Interviewer: The target is the Activator of Hsp90 ATPase homologue 1/2-like C-terminal domain-containing protein from Actinomycetota.

Target sequence: MNDDVCVEREIELEGSAAELWELVATADGWRQWLVDDAAIEIEVGGVGEVVDDTVHRHVRVVQVEPERSLTFHWWEHDDPSSVSEVVIGLVGLPGGGCHRVHIVERPLQPLAFARSTQQSMWEVRACLLALSVHARARV

Starting binder: MRRQLERLREKARRAARALRSGNRGSIREERRRFRRQMYRILEENPDNRSEIISRMFAVILSL

Backbone model:
Amino acid sequence: MNDDVCVEREIELEGSAAELWELVATADGWRQWLVDDAAIEIEVGGVGEVVDDTVHRHVRVVQVEPERSLTFHWWEHDDPSSVSEVVIGLVGLPGGGCHRVHIVERPLQPLAFARSTQQSMWEVRACLLALSVHARARV
Amino acid sequence: MRRQLERLREKARRAARALRSGNRGSIREERRRFRRQMYRILEENPDNRSEIISRMFAVILSL
Repeated sequence: MNDDVCVEREIELEGSAAELWELVATADGWRQWLVDDAAIEIEVGGVGEVVDDTVHRHVRVVQVEPERSLTFHWWEHDDPSSVSEVVIGLVGLPGGGCHRVHIVERPLQPLAFARSTQQSMWEVRACLLALSVHARARV
Repeated sequence: MRRQLERLREKARRAARALRSGNRGSIREERRRFRRQMYRILEENPDNRSEIISRMFAVILSL
């Protein structure tokens, strides 16, 4: 009935846990791949705002495990029912030079979620994350 | 679709250049341009999404 209403994306990226964590868990990192602009403190209970294209969202950080996992909730400024949970996890691969990044977005009110649209947005963000990692490797 | 992929490759190259520069204005602008082209190609080719994404990852790794 509705258990396929979440978006998942896995991607393997070259980089240390610390390098990838900077992209995943800082406002400056978010500006490179996740959103157009961000003003937020990424710590448990931290709140802030992001802008991506014309969409303004409020963000609340729920859980932080440094270099391992970030969980936050976000919702569109004028639509609190749009709230979803995003979990971003990092798992080290053998050799220590690569990590698997796993992203899950799950709506907290499923009927408001357009899965195909959200999947496309996360695919684009995953490409931008890969670009950010690649650009750092070529300094 | 071939022309769209070539435009996307050029925008990926521009975005990578901006990221290396560290210039926040350039990064924001090139990210928006890449995003818009990605959405356009995915929307215009809904049956080829996996192929398009796979090709873009290959392009990114080759920059």

Designer: All structures and outcomes here are computed predictions, not measurements.

Interviewer: Is the binder with Phe57Arg predicted to lose affinity?

Designer: No, predicted affinity is preserved. Phe57, in the binder's third helix, lies against the target's Arg9, Ile11, Ala126, Cys127 and Ala130, while arginine finds no lasting partner. The ring seems dispensable despite its reach, but the working design stays unchanged.

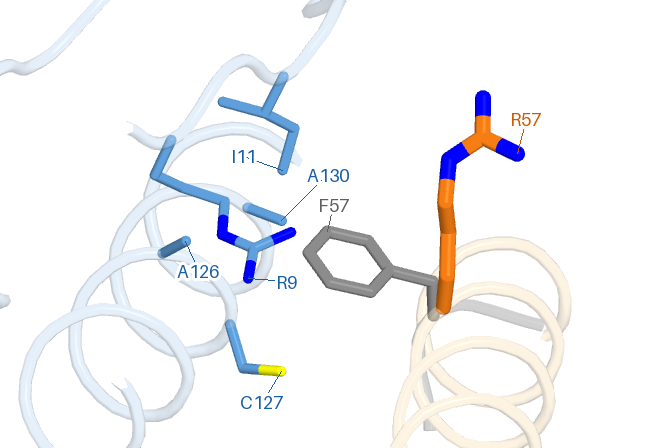
Phe57Arg near the target's Arg9, Ile11 and Cys127, with the old side chain gray, the new one orange and target residues blue. Dashes in these pictures mark polar contacts in a single prediction; the discussion ignores those that don't recur across predictions.

Interviewer: After Arg24Asp, does modelled binding go down?

Designer: Yes, it goes down. Arg24, in the binder's second helix, sits near the target's Arg31, also positive. Aspartate removes that apparent repulsion but makes no stable contact, so pairing opposite charges on paper isn't enough. Arg24 stays.

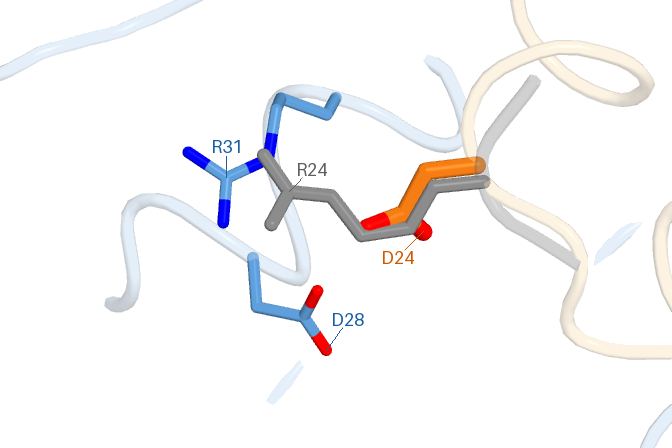
Arg24Asp with the target's Asp28 and Arg31.

Interviewer: With Arg31Gly and Phe57Gln together, is predicted binding stronger or weaker?

Designer: Weaker, so neither is kept. The binder's Arg31, in helix two, forms salt bridges with the target's Asp36 and Asp52, hydrogen-bonds to the backbone of Trp33 and Leu34, and rests against Val35 and Leu128. Glycine only grazes Leu128, and Gln57 loses the ring's contacts. Since position 57 tolerated arginine, I suspect the glycine, though the pair can't establish that.

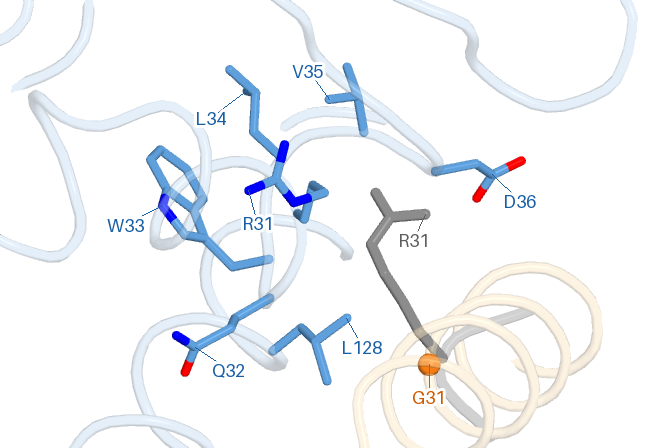
Arg31Gly with the target's Trp33, Leu34, Asp36 and Leu128.

Interviewer: Should Arg24Pro let the binder engage more strongly?

Designer: No, about as strongly in the prediction, and it isn't adopted. Like aspartate, proline leaves the target's Arg31 without finding another partner. The contacts don't explain why it fares better than aspartate.

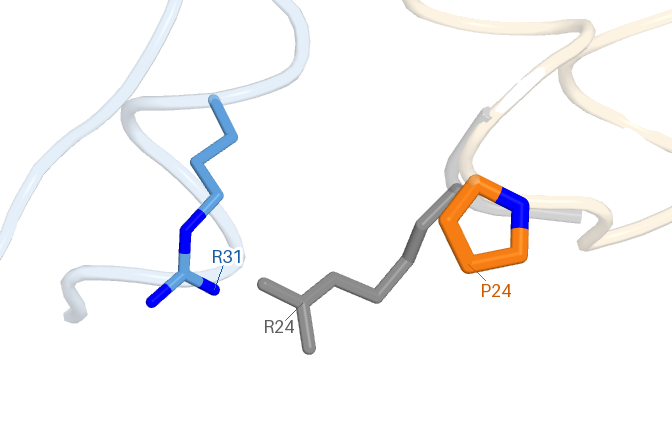
Arg24Pro with the target's Arg31.

Interviewer: Does Leu42Val cost predicted affinity?

Designer: Yes, a great deal, so leucine stays. In helix two, it only brushes the target's Ser120 and Val124, and valine still brushes Ser120. Farther away, binder Leu19 loses the target's Gln32 and Ser132. Valine suits helices less well and may disturb the binder's shape, but the local contacts hardly explain the loss.

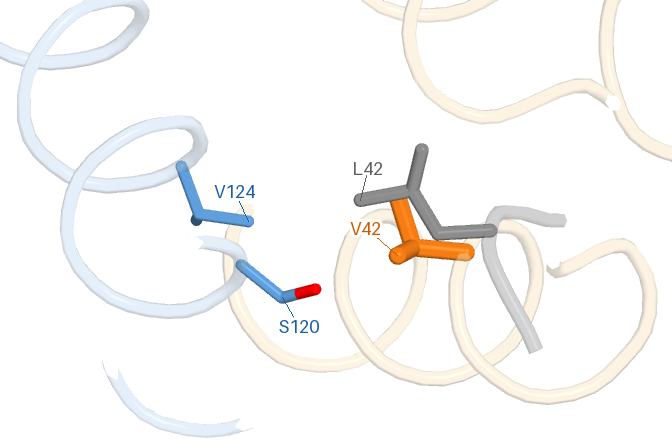
Leu42Val with the target's Ser120 and Val124.

Interviewer: Does computed binding drop after Leu61Ile?

Designer: No, it stays level. Leu61, late in helix three, skims the target's His134 and Arg138, and isoleucine skims only His134. This peripheral position apparently tolerates a similar hydrophobic side chain. The working design keeps leucine.

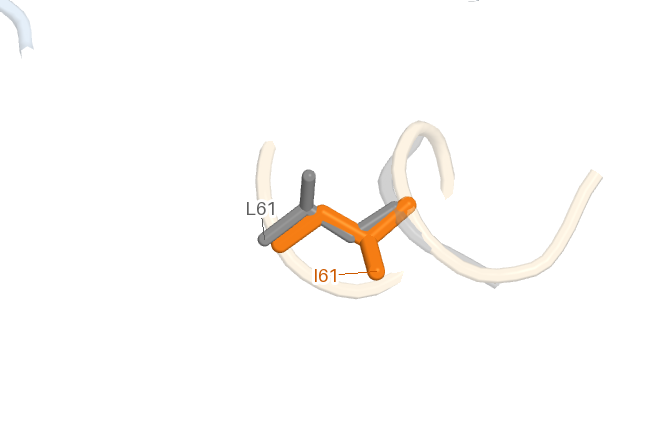
Leu61Ile, with no target residue near enough to draw.

Interviewer: Pick the word for Glu30Asp's predicted binding: stronger or weaker?

Designer: Weaker, by far, and it's discarded. Neither residue at this helix-two position holds a contact with the target, so direct contacts offer no explanation. Binder Leu19 again loses the target's Gln32 and Ser132. Aspartate is shorter and less favorable in helices, so the effect may come through the binder's fold.

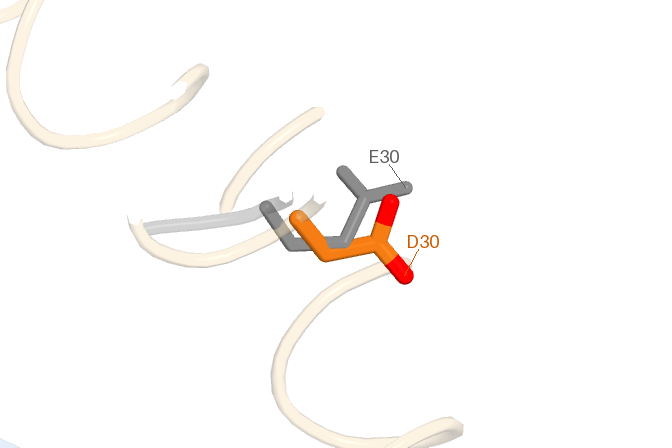
Glu30Asp, with no target residue within drawing distance.

Interviewer: Is Arg31Trp expected to strengthen engagement?

Designer: No, predicted binding is far weaker, with no reliable bound arrangement. Tryptophan can't replace arginine's salt bridges to the target's Asp36 and Asp52, and its rigid bulk may not fit. Together with the glycine design, this suggests the site wants a long, positive hydrogen-bond donor. The binder keeps Arg31.

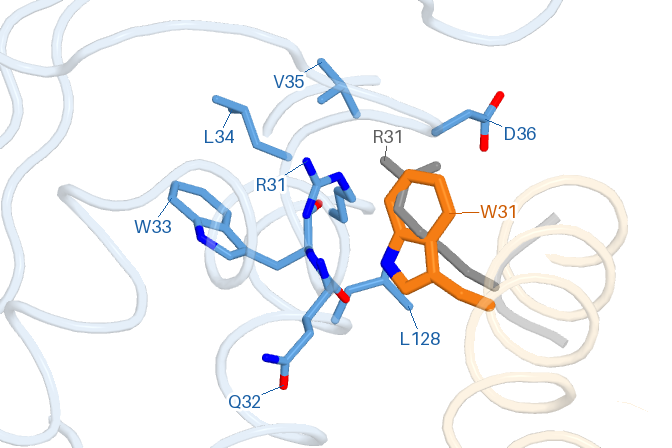
Arg31Trp with the target's Trp33, Leu34, Asp36 and Leu128.

Interviewer: Does the Ile60Trp design lose modelled affinity?

Designer: Yes, heavily, and its placement on the target becomes uncertain. Ile60, in helix three, nestles against the target's Cys127, Ala130 and Leu131. Tryptophan is hydrophobic too, but probably too large there. Isoleucine remains.

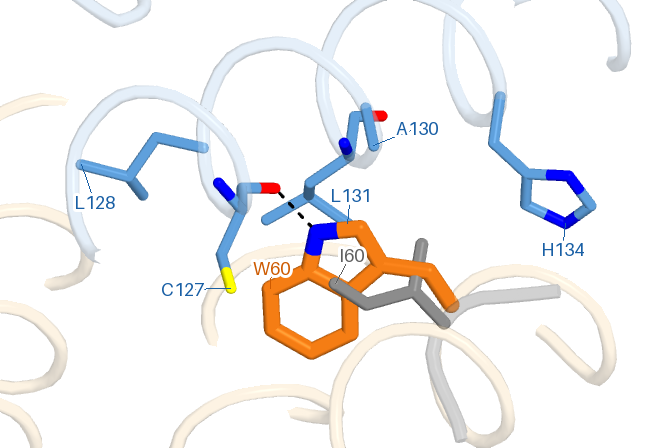
Ile60Trp with the target's Cys127, Ala130 and Leu131.

Interviewer: After Ala16Leu, does predicted binding go down?

Designer: No, it goes up. Ala16, in the first helix, scarcely reaches the target's Leu131 and Ala135. Leucine settles against His134 and Ala135, plausibly filling space that alanine leaves open. This becomes the working design.

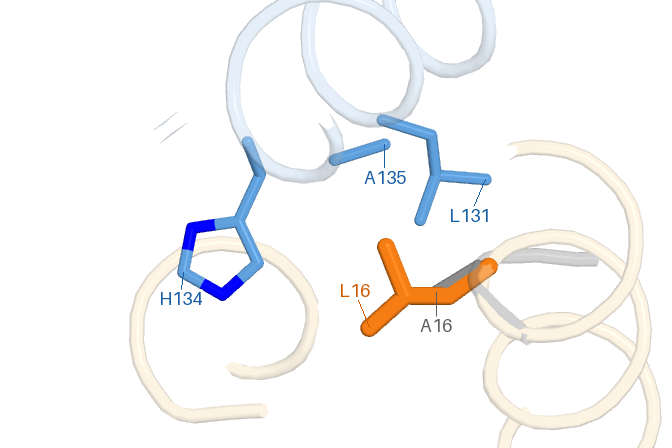
Ala16Leu with the target's Leu131, His134 and Ala135.

Interviewer: Is Phe34Tyr predicted to bind more strongly or more weakly?

Designer: Neither; about equally. Phe34, in helix two, covers the target's Cys127 and Leu128, while tyrosine covers Leu128 and Leu131. Either ring seems to suit this nonpolar surface, and the hydroxyl gains no hydrogen bond to the target. Phenylalanine stays.

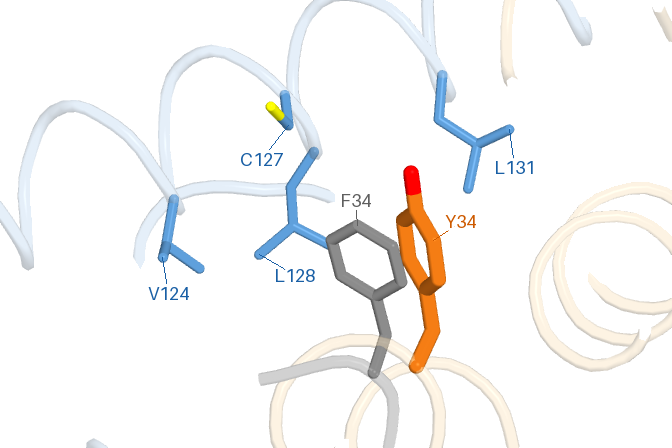
Phe34Tyr with the target's Cys127, Leu128 and Leu131.

Interviewer: Will Tyr39Phe tighten the modelled interaction?

Designer: Yes, it tightens. Tyr39, in helix two, touches the target's Met121 and Val124, whereas phenylalanine meets Thr117, Ser120 and Met121. Binder Phe34 also picks up Val124, and Met38 picks up Glu123 and Cys127. Shedding a hydroxyl that had no hydrogen-bond partner on the target may let the helix seat better. Phe39 joins the working design.

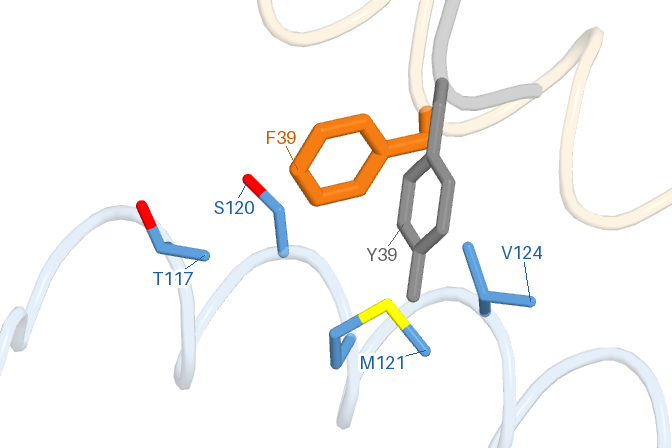
Tyr39Phe with the target's Thr117, Ser120, Met121 and Val124.

Interviewer: Do Phe39Ser and Ile60Tyr together lose predicted affinity?

Designer: Yes, much is lost, and both are dropped. Serine gives up the ring's contacts with the target's Thr117, Ser120 and Met121, just grazing Val124. Tyr60 keeps isoleucine's partners, Cys127, Ala130 and Leu131, though it might crowd them. Lost packing, added bulk or both could be responsible.

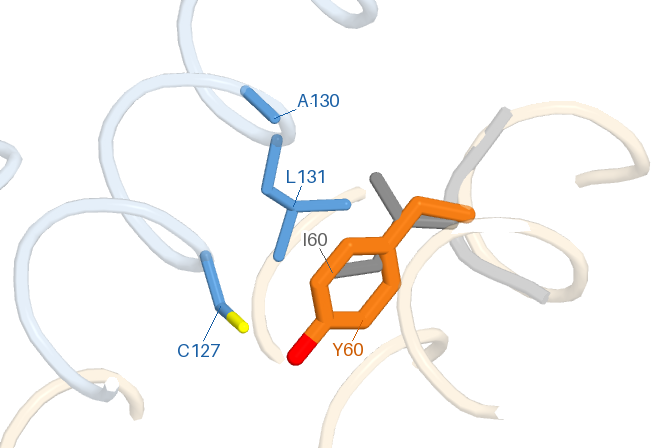
Ile60Tyr with the target's Cys127, Ala130 and Leu131.

Interviewer: With Arg35Val and Ile53Val, does computed binding fall?

Designer: No, it rises. Binder Arg35, in helix two, forms salt bridges with the target's Asp36, Asp52 and Asp53. Valine surrenders those but keeps the packing against Met121 and Val124. In helix three, binder Val53 touches the target's Glu123 just as isoleucine does. Meanwhile, binder Arg32 gains a salt bridge to Asp36, perhaps compensating, and Arg20 gains hydrogen bonds to the backbone of the target's His134 and Ala135. Neither edit can take sole credit, and both enter the working design.

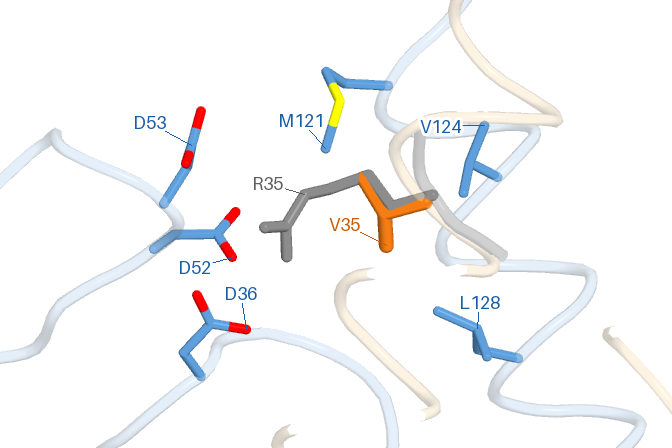
Arg35Val with the target's Asp36, Asp52, Asp53, Met121 and Val124.

Interviewer: Which describes predicted binding with Arg20Phe, stronger or weaker?

Designer: Much weaker, with no trustworthy docked structure. Arg20, in helix one, donates those hydrogen bonds to His134 and Ala135 at the end of a target helix, where exposed carbonyls welcome positive charge. Phenylalanine's ring offers neither donors nor charge, which probably explains the loss. Arg20 stays.

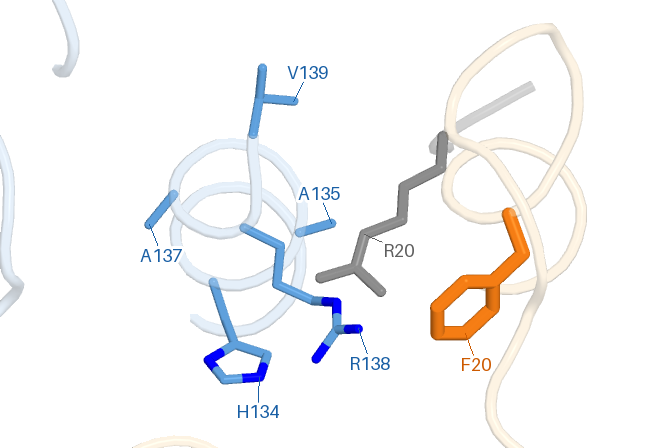
Arg20Phe with the target's His134, Ala135 and Arg138.

Interviewer: Should Arg24Ser make the binder hold more strongly?

Designer: No, far less strongly in the prediction, and the bound position is uncertain. In this working design, Arg24 rests against the target's Arg31 and forms a salt bridge with Asp37, which serine is unlikely to reach. Proline was tolerated before that bridge appeared, so arginine's value may depend on the surrounding design. It remains.

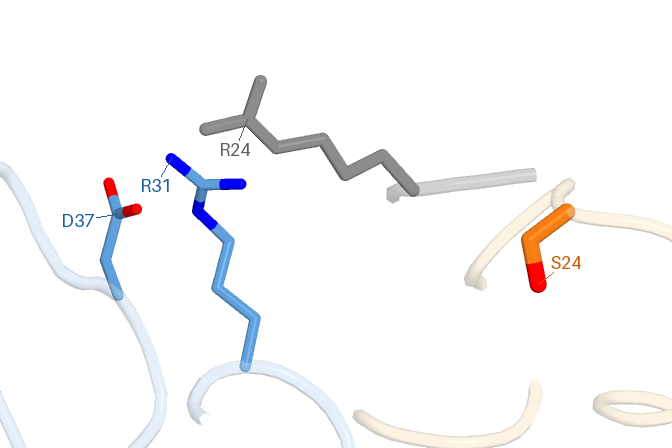
Arg24Ser, laid onto the earlier design's pose, with the target's Arg31 and Asp37.

Interviewer: Is Ile60Val expected to lose affinity?

Designer: Yes, predicted affinity is lost. Valine keeps the target's Ala130 and Leu131 but loses Cys127 and the backbone hydrogen bond to His134. With the larger rings also faring badly, this suggests a site closely matched to isoleucine, which stays.

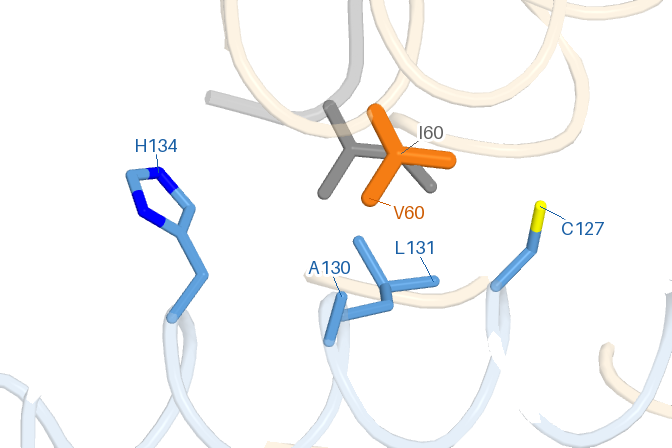
Ile60Val with the target's Cys127, Ala130, Leu131 and His134.

Interviewer: After Met38Tyr and Leu42Thr, does modelled binding go down?

Designer: Yes, it goes down, and neither is kept. Met38, in helix two, lies on the target's Val124 and Cys127. Tyrosine trades Cys127 for Ser120 and a hydrogen bond to Glu123, while Thr42 loses the contact leucine now has with Ser120. Threonine branches near the backbone like the earlier valine, making it a suspect, but the edits can't be separated.

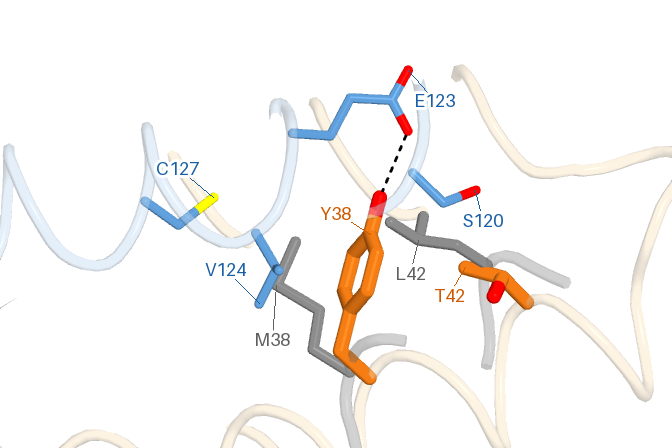
Met38Tyr and Leu42Thr with the target's Ser120, Glu123, Val124 and Cys127.

Interviewer: Which design comes out best overall?

Designer: The one carrying Ala16Leu, Arg35Val, Tyr39Phe and Ile53Val. Its predicted binding is far stronger than the starting binder's, and its modelled interface is confident.

Final binder: MRRQLERLREKARRALRALRSGNRGSIREERRRFVRQMFRILEENPDNRSEIVSRMFAVILSL

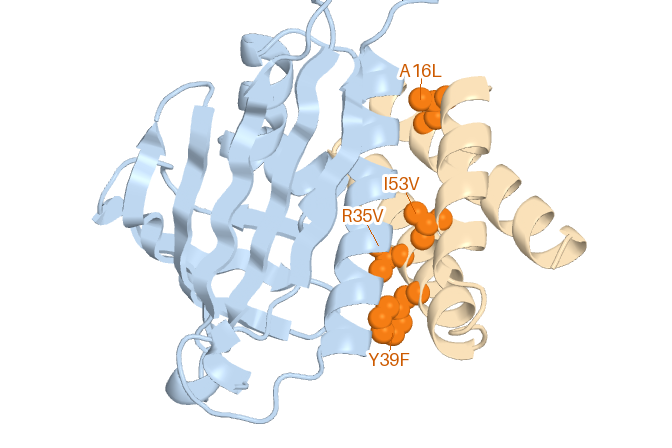
The final complex, with the target pale blue, the binder pale orange and side chains that differ from the start as orange spheres.

Interviewer: What does this target want from a binder?

Designer: The predictions favor well-fitted hydrophobic side chains along the target helix running from Ser116 to Ala135. On the binder, that means leucine at 16, phenylalanine at 39, isoleucine at 60 and an aromatic ring at 34, with Leu19 and Met38 adding contact. Valines at 35 and 53 are favored as a pair.

They also favor arginines at particular binder positions: 31 for the target's Asp36, Asp52 and nearby backbone, 20 for the backbone of His134 and Ala135, and, in the later designs, 24 for Asp37. Not every salt bridge is needed, since Arg35's can go, and binder positions 57 and 61 tolerate some change.

They disfavor aromatic replacements for Arg20 or Arg31, tryptophan or valine at 60, and aspartate or serine at 24. They also argue against shortening binder Glu30 or Leu42, where even conservative edits are costly despite little or no direct contact with the target.